Target: Histidine protein kinase SLN1, as the sequence GPGDISHLRVLVAEDNLVNQEVISRMLKQEGITNLTMACNGAKAIDFVKESIENNENFDLIFMDVQMPEVDGLKATKMIRKNLQYNKPIIALTAFADESNVKECLNSGMSGFITKPISKTNIKKVLVEFLSN
Starting binder, a 63-residue minibinder: MSVINEKGEEVELDLSDFTKEEIKELVDRHEELGYNKIIVETEDGDKVFTDVESFKEYLESQQ

Backbone model:
Amino acid sequence: GPGDISHLRVLVAEDNLVNQEVISRMLKQEGITNLTMACNGAKAIDFVKESIENNENFDLIFMDVQMPEVDGLKATKMIRKNLQYNKPIIALTAFADESNVKECLNSGMSGFITKPISKTNIKKVLVEFLSN
Amino acid sequence: MSVINEKGEEVELDLSDFTKEEIKELVDRHEELGYNKIIVETEDGDKVFTDVESFKEYLESQQ
């Protein structure tokens, strides 16, 4: 029925192993079975590029803002502009103050979730951005 | 609760999203997940655990 998300392709970019495990568990509990994990922004860009080349585009990206070297803002800008990816990118951020939120939106992100990641916010994103 | 890795990076976990058994599983995998310190915020202040077995004993004593 509506909301069957088991076949959707989700990318998560997150460098901290505990955060990777937590968000992976929450997404799998919601029925996501096609989950790709990028340990940094450069890998996230590489995975998006590969997915487009293989005609297996991600339907949703969760992008941690705070990553070393290539942070989530830079990765999002490249994914939007260089790869022409036009599906949702949701920021994972430690703070949602006005300047950080504006910076996330200006980079091309579609929305944001504050840390700690909660089941409620994961469900809201999946409903809002992936429901038919 | 928070866990801290060897680099000092802190990750906060919302315990309302986890069962006691899920927390035990995460703690049992601390070497794989790269953390060595657990902080629990209580009404009387923070409790700090650097030993998994001590934390699991604490967890069993809670309802």

Every statement about binding here is read off computed structures; nobody has measured any of it.

### Round 1: Tyr35→Glu

If Tyr35→Glu is applied to the binder, binding is predicted to go down, and by a lot. The mutation is dropped. Tyr35 sits in a binder loop, where its ring rests against the target's Val18. With Glu35, the model no longer finds a placement on the target it can trust, so there are no new contacts to read. My inference is polarity: a charged side chain is a poor partner for a greasy valine, while an aromatic ring suits it well.

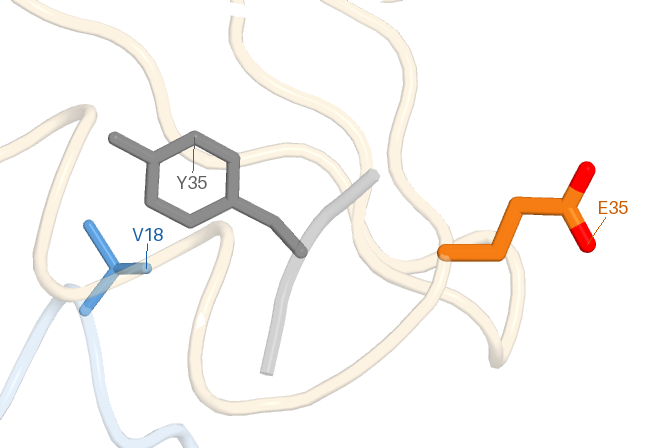
Binder mutation Tyr35→Glu laid onto the earlier design's pose, with the old side chain in gray, the new one in orange and the target's Val18 in blue. In every panel, a dashed line is a polar contact in that particular model; the description keeps to bonds found in a majority of the models.

### Round 2: Glu22→Asp

For the Glu22→Asp variant, the strength of binding is predicted to grow by a clear margin, so it becomes the current lead. Position 22 is on the binder's helix. Glu22 hydrogen-bonds to the target's Gln29; in the new model that bond is gone, and Asp22 uses its backbone to hydrogen-bond to the target's Arg25. Elsewhere, binder Leu13 now packs against target Val18, and binder Asp14 touches target Pro116 and Ser118. Binder Glu9 is also no longer crowded against target Asp15, another acid. Some contacts go too: binder Val11 leaves target Asn19, and binder Asp17 leaves target Met26. Easing the clash of like charges at Glu9 may be part of the gain, but with so much shifting at once that is a tentative reading.

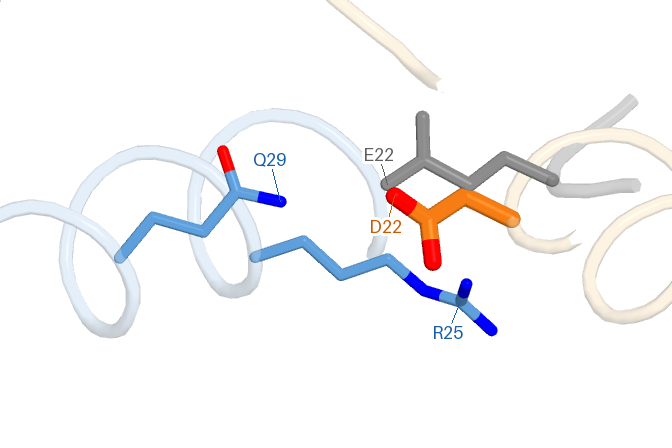
Binder mutation Glu22→Asp, shown with the target's Arg25 and Gln29.

### Round 3: Glu12→Pro

Scored Glu12→Pro. Verdict: a predicted gain, again a clear one, and the mutation is carried forward. Residue 12 lies on the binder's second strand, facing the target's Pro116. Glu12 packs against that proline, and so does Pro12, so the list of contacts doesn't change at all. What changes is the character of the side chain. The likely reason is that an uncharged, nonpolar residue is better matched to a nonpolar proline than an acid is.

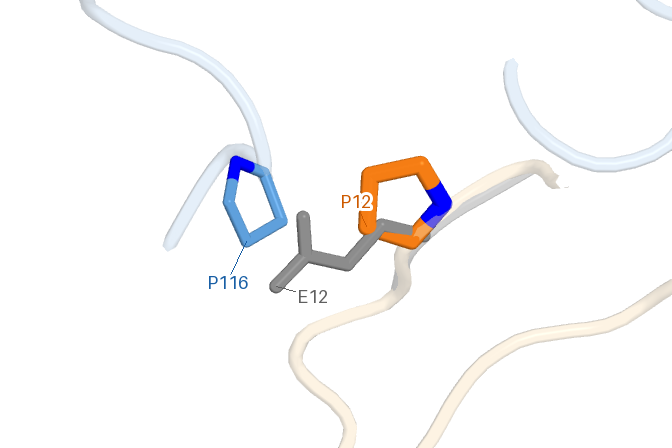
Binder mutation Glu12→Pro, shown with the target's Pro116.

### Round 4: Glu25→Trp + Glu32→Trp

If Glu25→Trp + Glu32→Trp were made, binding of this binder to the target would probably be badly compromised, so the current lead stays. Both positions are on the binder's helix. Glu25 forms a salt bridge with the target's Arg25 (same number, different chains), while Glu32 only grazes the target's Leu17. With two tryptophans in place, the model gives no reliable placement for either one. Losing the acid that pairs with Arg25 is a plausible cause, but this round can't divide the blame between the two mutations.

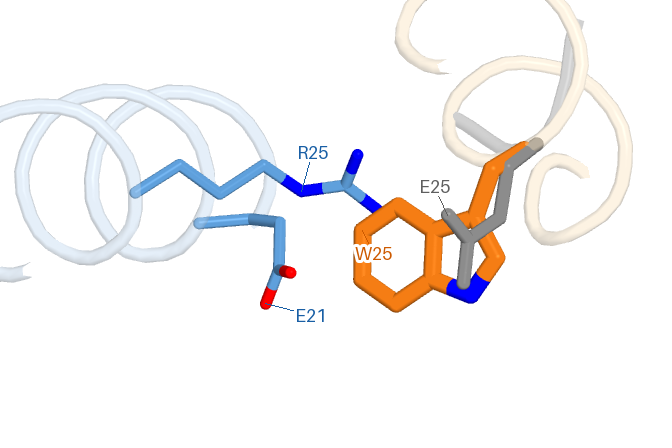
Binder mutation Glu25→Trp laid onto the earlier design's pose, shown with the target's Glu21 and Arg25.

### Round 5: Val11→Phe + Pro12→Asp

Val11→Phe + Pro12→Asp in the binder, when compared with the current lead, produces much looser binding in the predictions, and the pair is rejected. These are neighbors on the second strand. In the lead, Val11 packs on the target's Asn16 and Val18, and Pro12 on the target's Pro116. In the double mutant neither contact can be read with any confidence. Phenylalanine is much bulkier than valine, and aspartate puts a charge back beside a nonpolar proline. Either could hurt, and nothing here separates them.

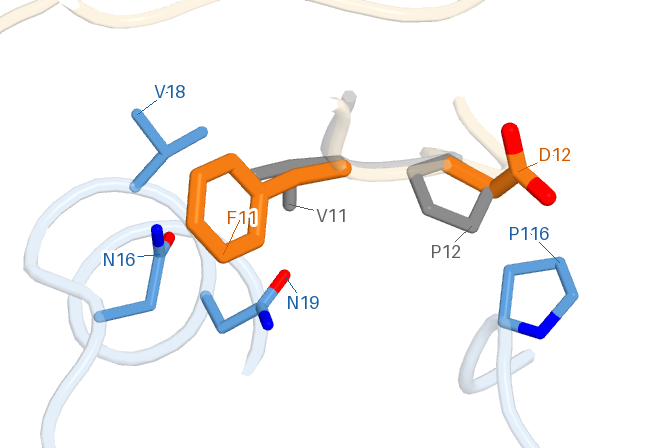
Binder mutations Val11→Phe and Pro12→Asp, shown with the target's Asn16, Val18, Asn19 and Pro116.

### Round 6: Leu13→Met

Leu13→Met, compared with the current lead, is predicted to reduce affinity for the target, a plain loss rather than a collapse. It isn't kept. Leu13, on the second strand, packs on the target's Val18. Met13 keeps that contact and adds the target's Val22. Binder Val3 also picks up Val18, binder Phe18 picks up target Lys119, and binder Asp22 hydrogen-bonds to target Gln29. The only listed loss is binder Leu33 letting go of Val18. On paper that looks like a net improvement, so the contacts don't explain this result.

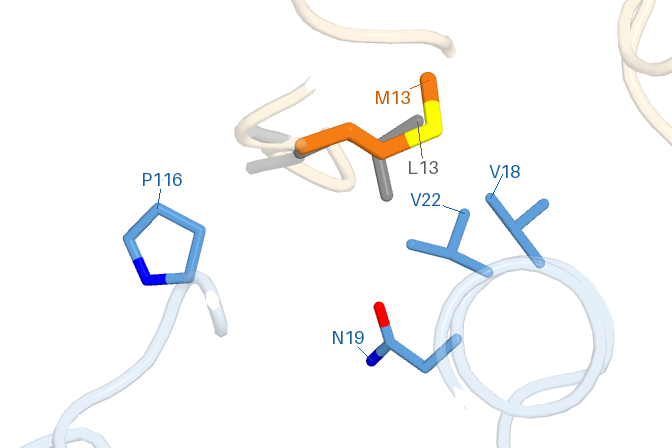
Binder mutation Leu13→Met, shown with the target's Val18, Asn19, Val22 and Pro116.

### Round 7: Leu33→Met

If Leu33→Met is applied to the binder, binding is expected to go down, clearly but not drastically, and the lead is unchanged. Leu33 is on the helix and packs on the target's Leu17, Val18 and Glu21. Met33 touches the same three residues. Binder Val3 even gains a contact with target Val18, and binder Asp22 gains a hydrogen bond to target Gln29. Once more the contacts offer no reason for the drop. The useful point is that an identical contact list doesn't guarantee an equal prediction.

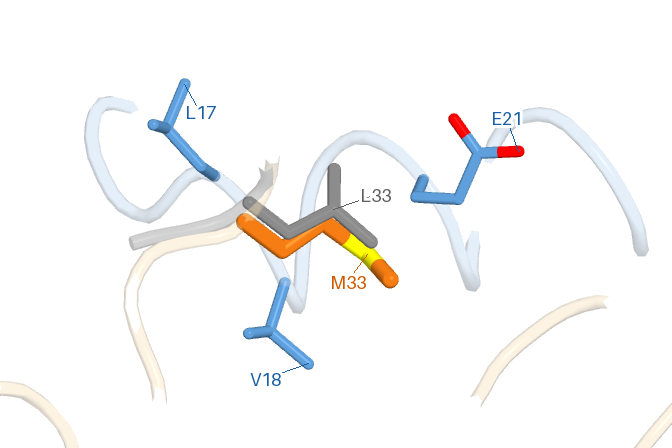
Binder mutation Leu33→Met, shown with the target's Leu17, Val18 and Glu21.

### Round 8: Arg29→Glu

For the Arg29→Glu variant, the strength of binding shrinks in the predictions by a plain margin, and the mutation is set aside. Arg29, on the helix, forms a salt bridge with the target's Glu21 but sits close to the target's Arg25, a like charge. Glu29 flips both relationships: it pairs with Arg25 and crowds Glu21. Binder Val3 gains target Val18, and binder Asp17 and Asp22 gain hydrogen bonds to target Thr120 and Gln29, while binder Val11 and Leu33 both lose Val18. The simplest inference is that the new acid-against-acid clash at Glu21 costs more than the new salt bridge returns.

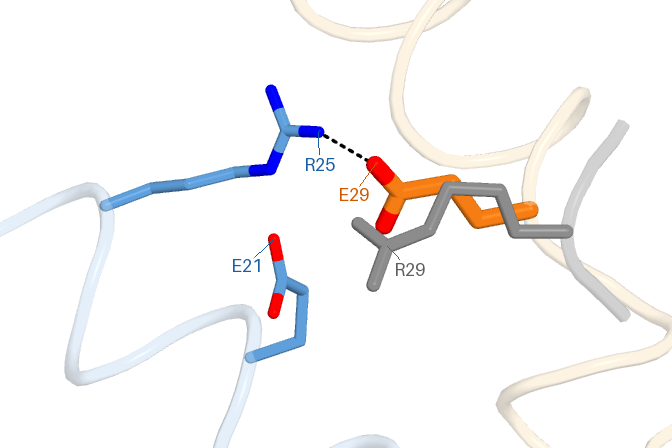
Binder mutation Arg29→Glu, shown with the target's Glu21 and Arg25.

### Round 9: Glu25→Asp

Scored Glu25→Asp. Verdict: neutral, as predicted, with no real difference from the current lead, which therefore stays as it is. Glu25 on the helix makes a salt bridge with the target's Arg25, and the shorter Asp25 makes the same one. No other contact changes. Presumably the negative charge is what counts here, and both side chains supply it.

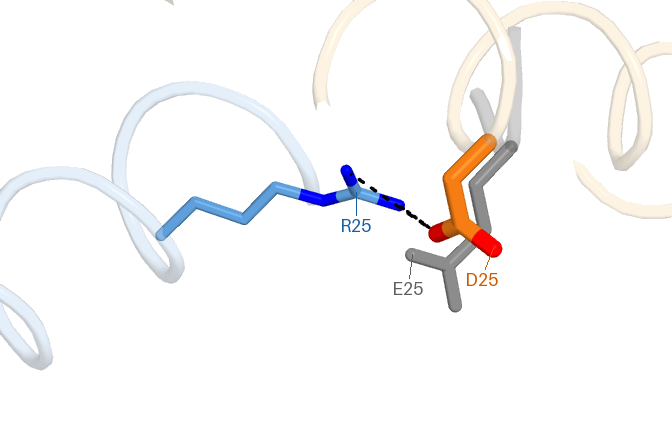
Binder mutation Glu25→Asp, shown with the target's Arg25.

### Round 10: Glu25→Trp

If Glu25→Trp were made, binding of this binder to the target would probably be severely compromised, and it isn't carried forward. This is one half of the round 4 pair, now on its own, so Trp25 is enough to cause a large predicted loss without any help from position 32. Trp25 does pack on the target's Arg25, but the salt bridge is gone. Binder Val3, Asp17 and Phe18 gain contacts with target Val18, Thr120 and Lys119, while Val11 loses Val18 and Phe18 loses Arg25. The likely reason is charge: the ring offers contact but can't neutralize the arginine as an acid does.

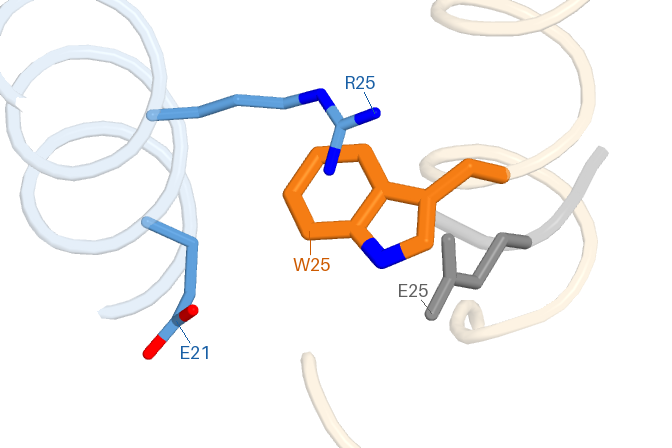
Binder mutation Glu25→Trp, shown with the target's Glu21 and Arg25.

### Round 11: Pro12→Leu + Glu32→Val

Pro12→Leu + Glu32→Val in the binder, when compared with the current lead, produces far looser binding by prediction, and the lead holds. Pro12 packs on the target's Pro116 from the second strand; Glu32, on the helix, has only a marginal touch on the target's Leu17. The double mutant has no dependable modelled placement for either residue. Leucine is nonpolar, like proline, so polarity at position 12 isn't an obvious culprit. The contacts leave the cause open, and the two mutations can't be told apart.

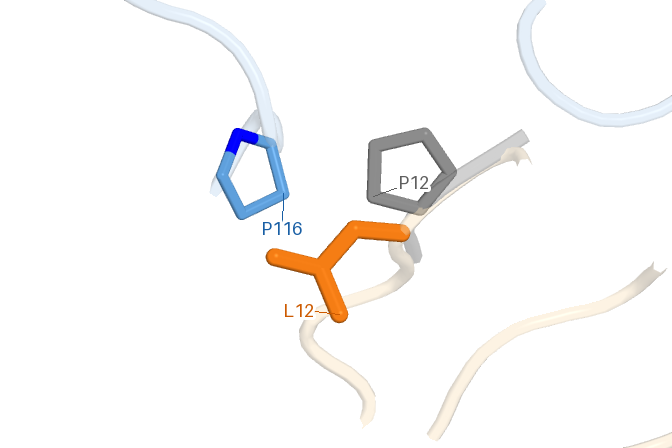
Binder mutation Pro12→Leu, shown with the target's Pro116.

### Round 12: Glu25→Asp + His30→Phe

Glu25→Asp + His30→Phe, compared with the current lead, is predicted to enhance affinity for the target by a clear margin, and both mutations are carried forward. Asp25 keeps the salt bridge with the target's Arg25. His30, on the helix, has no steady contact with the target, whereas Phe30 packs on the target's Val18 and Val22. Binder Val3 gains Val18, Asp17 hydrogen-bonds to target Thr120, and Phe18 reaches target Gln29; Asp14 loses Ser118 and Leu33 loses Glu21. Since Glu25→Asp alone is neutral in round 9, the gain seems to need Phe30, plausibly because a nonpolar ring suits two valines. His30→Phe is never tried alone, though.

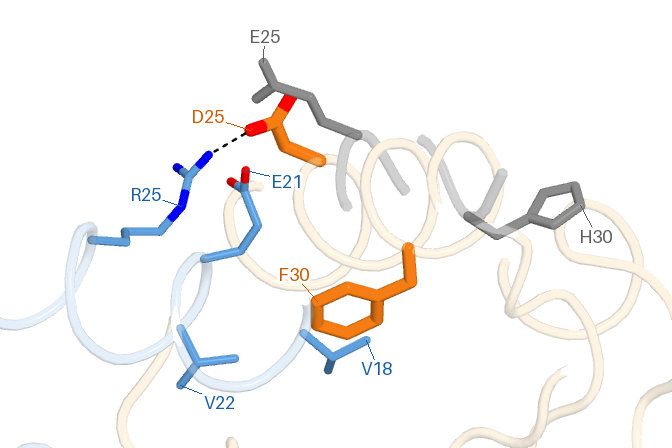
Binder mutations His30→Phe and Glu25→Asp, shown with the target's Val18, Glu21, Val22 and Arg25.

### Round 13: Asp22→Glu

If Asp22→Glu is applied to the binder, binding is predicted to stay flat, so the lead doesn't change. This reverses round 2 in a different background. Asp22 now has a salt bridge with the target's Arg25 and a hydrogen bond to the target's Gln29; Glu22 keeps only the hydrogen bond. Binder Phe18 loses Arg25 and Gln29, but Asp17 gains a backbone hydrogen bond to target Lys119 and Phe30 gains target Glu21. The gains and losses may roughly cancel. Either acid appears acceptable here now, so the advantage in round 2 probably depended on its surroundings.

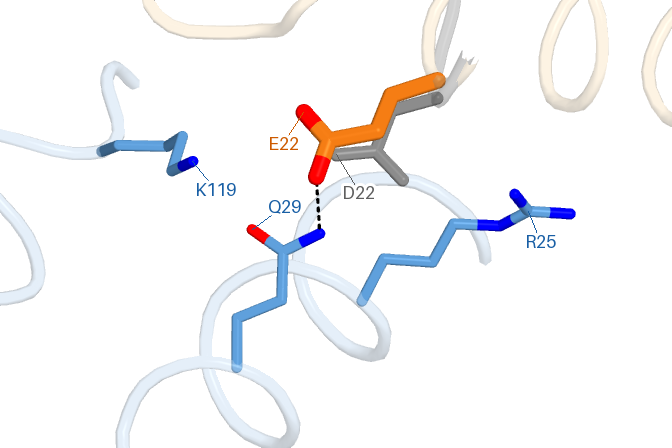
Binder mutation Asp22→Glu, shown with the target's Arg25, Gln29 and Lys119.

### Round 14: Leu15→Lys + Phe18→His

For the Leu15→Lys + Phe18→His variant, the strength of binding is predicted to shrink dramatically, and neither mutation is kept. Both residues are in a binder loop. Leu15 packs on the target's Val22, and Phe18 covers the target's Arg25, Met26, Gln29 and Lys119. After the change, the model can't settle where either new side chain goes. Swapping two nonpolar side chains for more polar ones is the likely problem, though the round doesn't show which swap matters more.

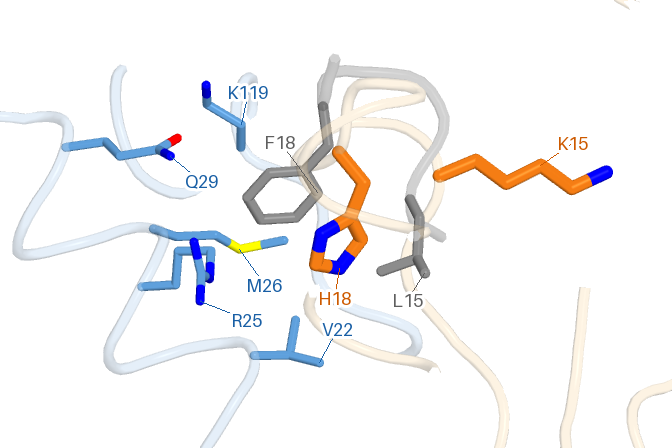
Binder mutations Phe18→His and Leu15→Lys laid onto the earlier design's pose, shown with the target's Val22, Arg25, Met26, Gln29 and Lys119.

### Round 15: Leu13→Val + Arg29→Lys

Scored Leu13→Val + Arg29→Lys. Verdict: neutral by prediction, so the lead stays put. On the second strand, Leu13 packs on the target's Val18, while the smaller Val13 just skims Val18, Val22 and Pro116. On the helix, Arg29 has only a slight touch on the target's Glu21, and Lys29 packs on it. Binder Asp14 also regains target Ser118. Lysine keeps the positive charge facing Glu21, which may help explain why nothing is lost, but a small cost at one site could be hidden by a small benefit at the other.

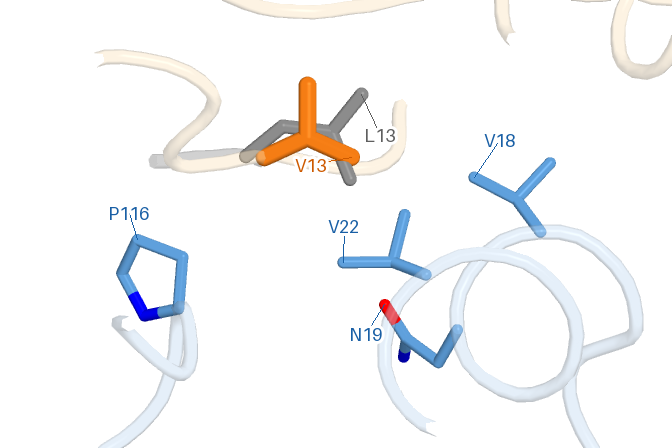
Binder mutation Leu13→Val, shown with the target's Val18, Asn19, Val22 and Pro116.

### Round 16: Pro12→Met

If Pro12→Met were made, binding of this binder to the target would probably be untouched, and the current lead keeps its proline. In this background Pro12 makes only light contact with the target's Asn19 and Pro116, and Met12 does the same. Both side chains are nonpolar, which fits the flat prediction.

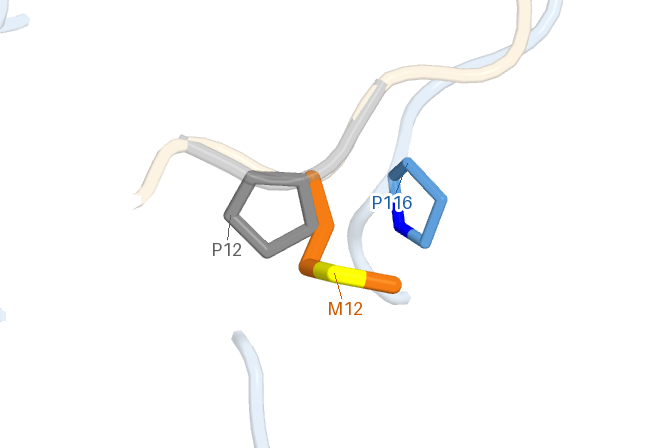
Binder mutation Pro12→Met, shown with the target's Pro116.

### Round 17: Asp14→Phe + Asp22→Tyr

Asp14→Phe + Asp22→Tyr in the binder, when compared with the current lead, produces far looser binding in the computed ranking, and the pair is discarded. In its loop, Asp14 packs on the target's Pro116; Phe14 packs there and on the target's Ser118. On the helix, Asp22 gives up its salt bridge with the target's Arg25 and its hydrogen bond to the target's Gln29, and Tyr22 merely packs on Arg25. Binder Tyr35 gains a hydrogen bond to target Asn16. The lost negative charge at position 22 is a reasonable suspect, but Phe14 can't be cleared.

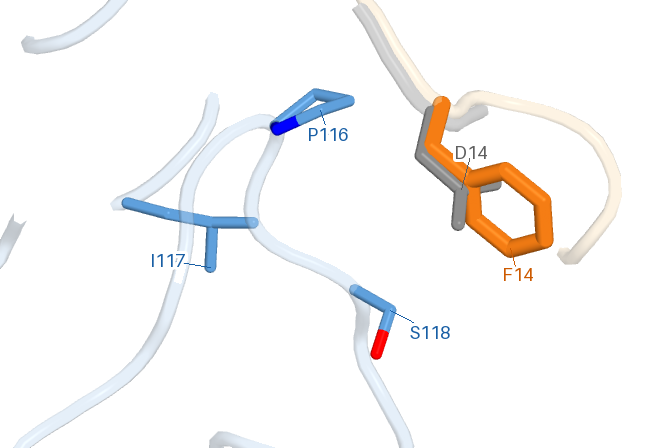
Binder mutation Asp14→Phe, shown with the target's Pro116, Ile117 and Ser118.

### Round 18: Leu26→Trp

Leu26→Trp, compared with the current lead, is predicted to reduce affinity for the target, plainly but not catastrophically, and it isn't adopted. Leu26, on the helix, packs on the target's Arg25. Trp26 spreads over the target's Glu21, Val22 and Arg25, binder Asp14 gains Ser118, and binder Tyr35 gains a hydrogen bond to Asn16. In exchange, binder Leu13 loses Val18, Leu15 loses Val22, and Phe18 loses Arg25. The likely story is size: the larger ring makes its own contacts at its neighbors' expense.

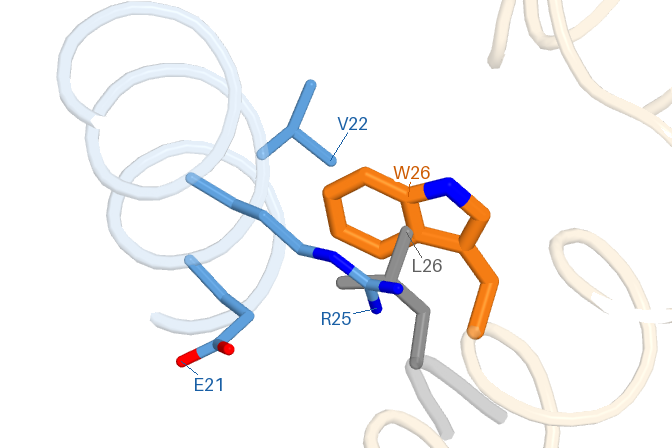
Binder mutation Leu26→Trp, shown with the target's Glu21, Val22 and Arg25.

### Where it ends up

The best design overall is the lead from round 12, carrying Glu12→Pro, Glu22→Asp, Glu25→Asp and His30→Phe. It is predicted to bind far better than the starting binder, and its modelled interface is a confident one.

Final binder: MSVINEKGEEVPLDLSDFTKEDIKDLVDRFEELGYNKIIVETEDGDKVFTDVESFKEYLESQQ

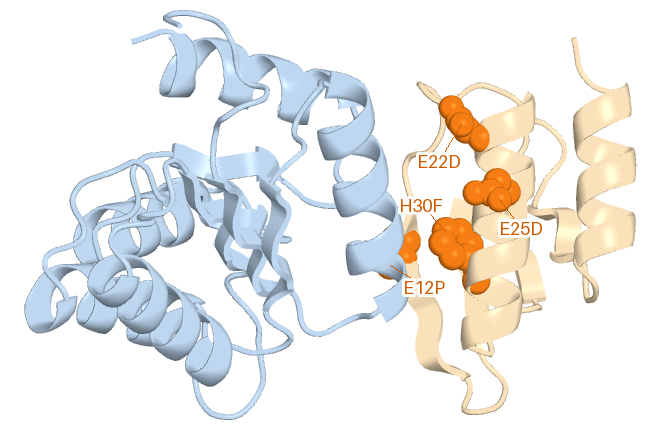
The whole final complex, with the target in pale blue, the binder in pale orange and the side chains that differ from the start as orange spheres.

### What this target wants from a binder

The predictions favor a nonpolar surface over the target's Val18 and Val22. In the final model, binder Val3, Val11, Leu13, Leu15, Phe30, Leu33 and Tyr35 share that job. Keep Tyr35 aromatic rather than acidic, and keep Leu33, since even methionine costs something there. Position 13 is subtler: methionine is worse, while valine is neutral only alongside Arg29→Lys. Phe30 looks valuable, with the caveat that it arrives together with Asp25.

Around the target's Arg25, the predictions favor acids. At binder position 25, Asp and Glu do equally well and Trp does badly. At position 22 either acid works in the final background, while Tyr fails in a pair. Position 29 is best left positive, facing the target's Glu21; an acid there is worse. Leu26 shouldn't grow to tryptophan.

Near the target's Pro116, binder position 12 favors proline over glutamate, and methionine is as good. Asp and Leu fail there only in pairs, so they are suspects rather than proven faults. Phe18 covers the target's Arg25, Met26, Gln29 and Lys119, and Asp17 hydrogen-bonds to Lys119's backbone and to Thr120. Polar replacements at 15 and 18 together are predicted to be very costly, so leave that loop nonpolar at both.

The broad lesson is to match charge with charge and grease with grease, and to be wary of adding bulk merely to gain contacts. Several variants here touch more of the target and are still predicted to bind worse.